The target is the nucleotidyltransferase substrate binding protein like protein from Methanobrevibacter.

Target sequence: MEKTLAEEEKLNIYPITKSYELFSHSLIFYDQLEKRIENNPNSKDNEILANVGKSAVIGGFKLFFDQLITIMRKYIEYEDGRDECATYKCFFRTAGEKGLIDDFYKWMEFYRARDSVSEAPYSDEAVNNICLIAKEFDIYAKKIIAVLEEKILEM

Starting nanobody (VHH): QVQLVESGGGVVQTGDSLMLSCTVSGHIFLNQLLGWFRQTPRKQREFVAAILWTSGKAIYGNSVKGRFTVSRDNAKNMVYLRMNSLKPEDTAVYFCAVALNIRPGQIKPEEYDYWGQGTQVTVSS

All structures and binding outcomes here are computational predictions, not measurements.

The first step is L52→K in the binder's CDR2 (numbering runs sequentially along each chain). In the starting design, which serves as the template, L52 rests against target E149, E150 and L153. The mutant is predicted to bind far worse, and no reliable bound structure emerges. Lysine may look attractive beside two glutamates, but the leucine probably serves to cover their aliphatic stems and L153, a job poorly suited to a charged group.

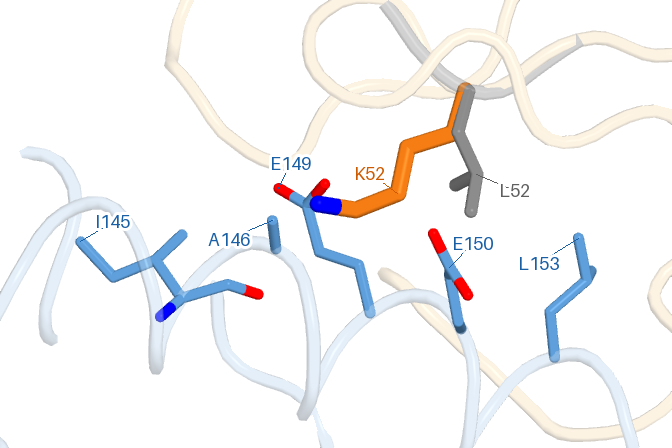
L52→K laid onto the template's pose, with the old side chain gray, the new one orange, and target residues including E149, E150 and L153 blue. In every panel, a dashed line is a polar contact in that particular model; the text counts only contacts that most of the models share.

Next, I59→V shortens a CDR2 side chain that leans on target L153. Predicted binding is much worse, and the nanobody cannot be placed with confidence. Isoleucine's extra carbon may be needed to reach L153, though that contact hardly explains so large a loss.

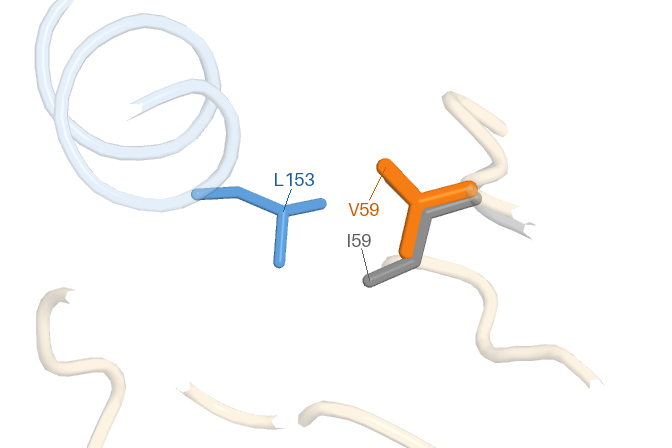
I59→V beside target L153.

In CDR3, Q106→E changes a residue that only grazes target L153. This variant is predicted to bind far worse, with no dependable model of the complex. The old contact says little about why; repulsion from this glutamate-rich face of the target is one possibility.

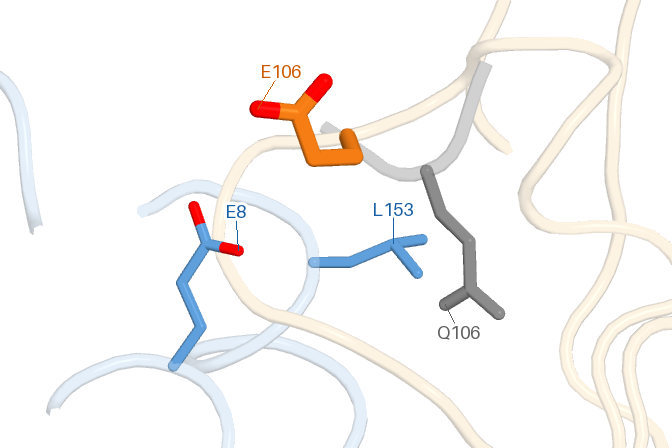
Q106→E with target E8 and L153.

L52→N puts a small amide in place of the leucine lying on target E149, E150 and L153. The prediction is again for far worse binding, and the binding geometry is uncertain. Asparagine is neutral and close to leucine in size, so the likely problem it shares with lysine is polarity.

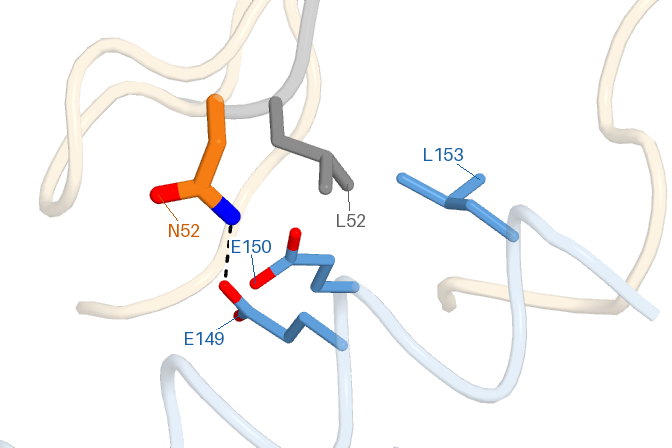
L52→N facing target E149, E150 and L153.

K57→R alters a CDR2 lysine that lies along target E150 and forms a salt bridge with E154. The arginine version is predicted to bind worse. It pairs with both glutamates and still rests on E150, but binder S55 loses its packing there. The bulkier group may disturb its neighbor more than the added charge pairing repays.

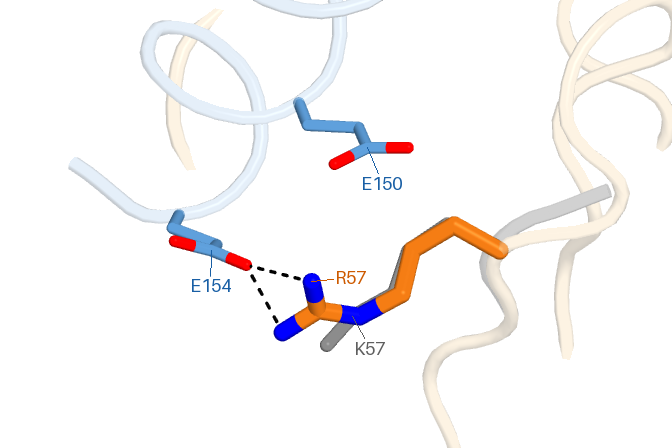
K57→R near target E150 and E154.

The next step combines L30→I in CDR1 with T54→N in CDR2. L30 touches target Y20, while T54 hydrogen-bonds to target E149. The pair is predicted to bind better and becomes the template. I30 keeps Y20 and adds target I145, N54 only skims target K142, I145, A146 and E149, and binder H27 now meets target E21. Broader hydrophobic contact is a plausible cause, but this step alone cannot separate the mutations.

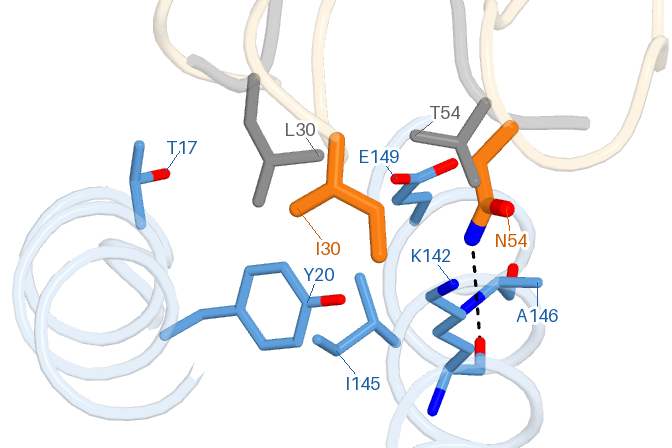
L30→I and T54→N among target Y20, I145, A146 and E149.

R103→F replaces a CDR3 arginine that forms a salt bridge with target E9 in this template. Binding is predicted to be worse. The ring settles against target E8, while binder P104 loses its own contact with E8. An aromatic ring is probably poor compensation for a charge pair on this acidic patch.

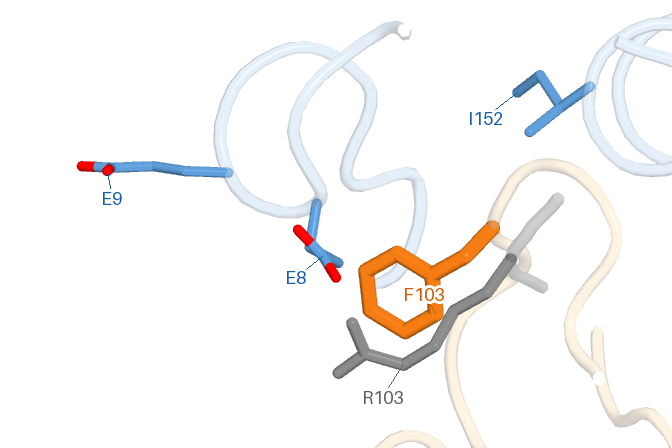
R103→F with target E8, E9 and I152.

Back in CDR2, S55→D changes a serine that both touches and hydrogen-bonds to target E150. The mutant is predicted to bind worse. D55 contacts target A146 but brings its negative charge close to E150, and binder K57 stops packing against target E154. Trading a hydrogen-bond donor for a repelling carboxylate likely explains the loss.

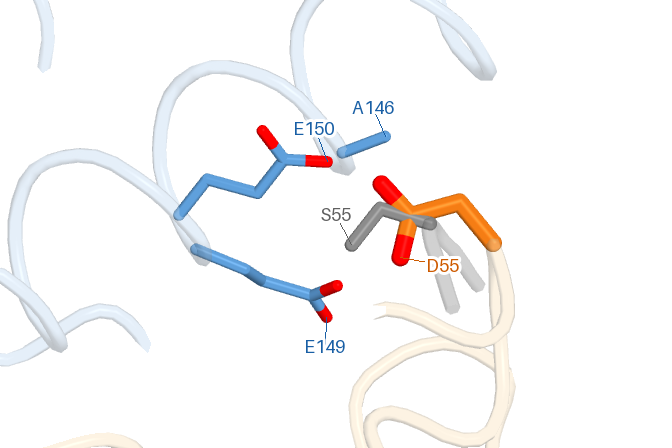
S55→D beside target A146, E149 and E150.

N54→T restores the original threonine where asparagine only brushes target K142, I145, A146 and E149. This design is predicted to bind better and takes over as the template. T54 sits against A146 and recovers the hydrogen bond to E149. In CDR1, the N31 backbone also bonds to E149, F29 exchanges target T17 for Y20 and H25, and H27 lets go of target E21. Threonine's hydroxyl and methyl seem to suit this site. Since only L30→I now differs from the start, that mutation is favorable on its own.

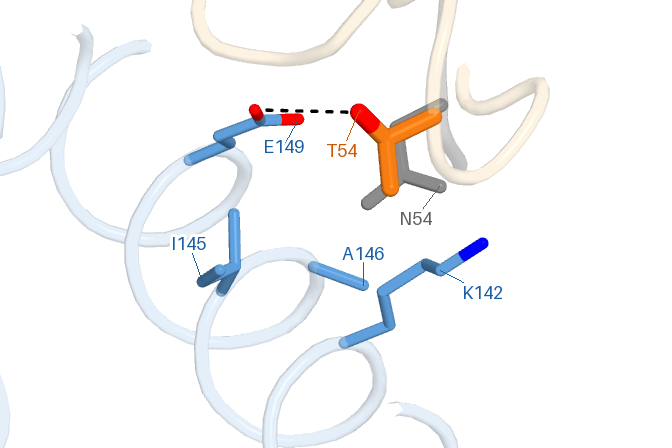
N54→T with target K142, I145, A146 and E149.

F29→L removes a CDR1 ring that lies against target Y20, E21 and H25. Leucine is predicted to bind better, so it joins I30 in the template. L29 retains only the Y20 contact. The contacts do not explain the gain, although a smaller side chain may be easier for the loop to accommodate.

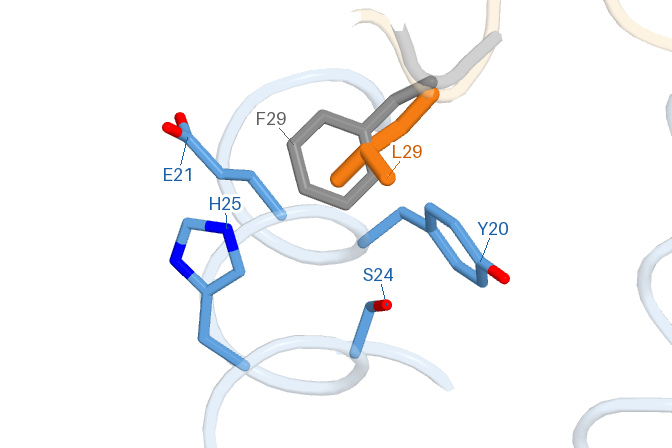
F29→L facing target Y20, E21, S24 and H25.

N31→S shortens a CDR1 residue that touches target I13, hydrogen-bonds to T17 and bonds through its backbone to E149. Predicted binding becomes far worse. S31 has just a hydrogen bond to E149, and its neighbors rearrange: L29 moves from target Y20 to Y14, and I30 trades target I16 for K142. Binder T54 loses its bond to E149 as the S55 backbone gains one. Asparagine probably holds CDR1 in register by linking two parts of the target.

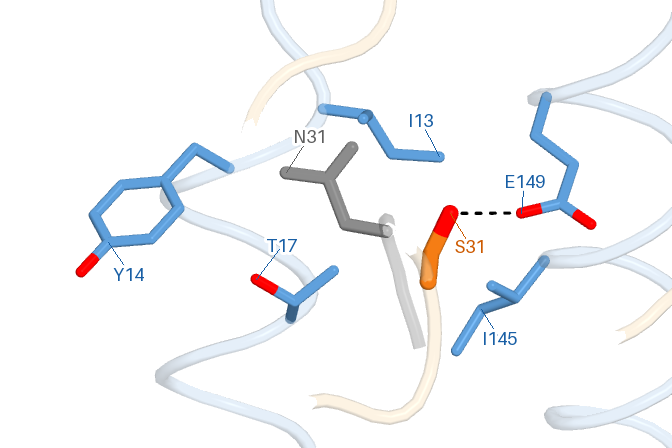
N31→S near target I13, T17 and E149.

Q32→I and R103→F come together next. Binder Q32 has no consistent target contact, and in the current template R103 only grazes target I152 and L153. The pair is predicted to bind about as well as the template, which stays unchanged. I32 lightly touches target E149, and F103 makes the same faint contacts as arginine. Phenylalanine may cost less here because there is no E9 salt bridge to lose, though compensation by I32 cannot be excluded.

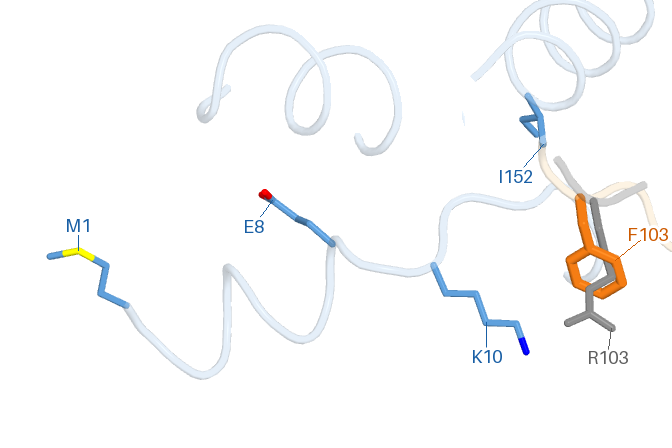
R103→F with target M1, E8, K10 and I152.

Another step pairs N31→S with L52→G. N31 engages target I13, T17 and E149, while L52 covers target E149, E150 and L153. Together they are predicted to bind worse. S31 rests on target I13 and I16, and G52 scarcely reaches E149. The backbones of binder T54 and S55 gain bonds to E149, but L29 leaves target Y20, I59 leaves L153, and S55 loses its bond to E150. The penalty is milder than for N31→S alone, perhaps because glycine lets CDR2 settle differently.

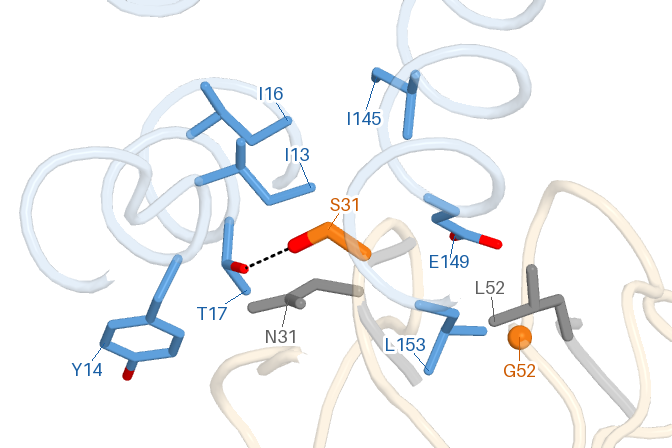
N31→S and L52→G among target I13, I16, T17, E149 and L153.

N31→S is then combined with T54→N, changing both the link to target I13, T17 and E149 and the threonine that touches target A146 and bonds to E149. This variant is predicted to bind worse. S31 hydrogen-bonds to E149, and N54 lies against it. Binder L29 shifts from target Y20 to Y14 and T17, I30 loses target I16, and H27 bonds to target E21. Every S31 variant loses the contact between L29 and Y20, supporting the idea that N31 positions the loop.

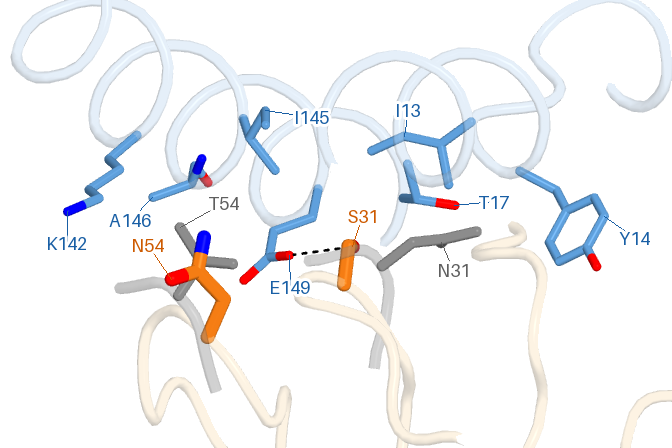
N31→S and T54→N with target I13, T17, A146 and E149.

L52→G by itself strips away the side chain covering target E149, E150 and L153. The prediction is for worse binding. G52 makes only glancing contact with E149 and L153. Binder T54 gains target I145 and a backbone bond to E149, and N31 bonds to the target I13 backbone. However, the hydrogen bonds from binder S55 to E150 and from G105 to the L153 backbone disappear. As with lysine and asparagine, the loss of leucine's nonpolar bulk is the likely cause.

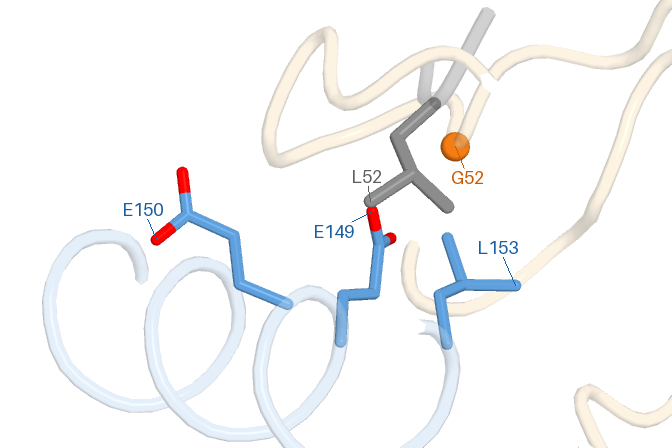
L52→G facing target E149, E150 and L153.

The best design overall carries F29→L and L30→I. It is predicted to bind far better than the starting nanobody, and its interface is modelled with confidence.

Final sequence: QVQLVESGGGVVQTGDSLMLSCTVSGHILINQLLGWFRQTPRKQREFVAAILWTSGKAIYGNSVKGRFTVSRDNAKNMVYLRMNSLKPEDTAVYFCAVALNIRPGQIKPEEYDYWGQGTQVTVSS

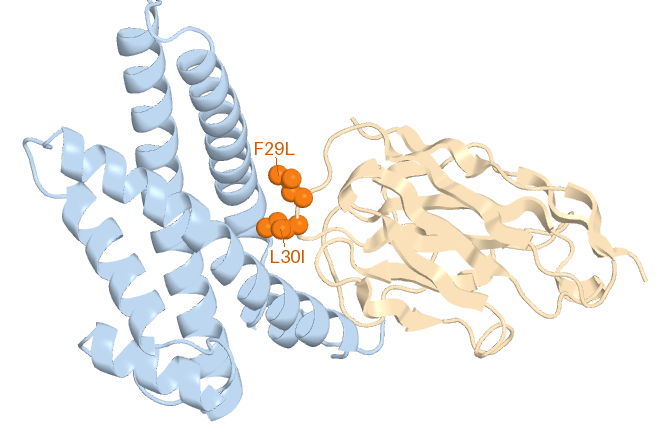
The final complex, with the target pale blue, the binder pale orange, and the side chains from F29→L and L30→I as orange spheres.

The predictions favor a binder that covers this target's exposed hydrophobic residues and offers hydrogen bonds or positive charge to the surrounding glutamates. In CDR1, that means leucine at 29 against target Y20, isoleucine at 30 across target I16, T17, Y20 and I145, and asparagine at 31 linking target I13 and T17 to E149. Target L153 is enclosed by the binder's aliphatic L33, L52, I59 and I102, with a backbone hydrogen bond from G105. Binder N101 and P104 extend the footprint to target Y14, E8 and M155, although positions 33, 101, 102, 104 and 105 are never varied.

Along the acidic stretch, the predictions favor small hydroxyl side chains at binder 54 and 55 for target E149 and E150, and lysine over arginine at 57 for target E154. They disfavor acidic residues at binder 55 or 106, polar residues or glycine at 52, shorter side chains at 31 or 59, and removing R103 where it forms a salt bridge.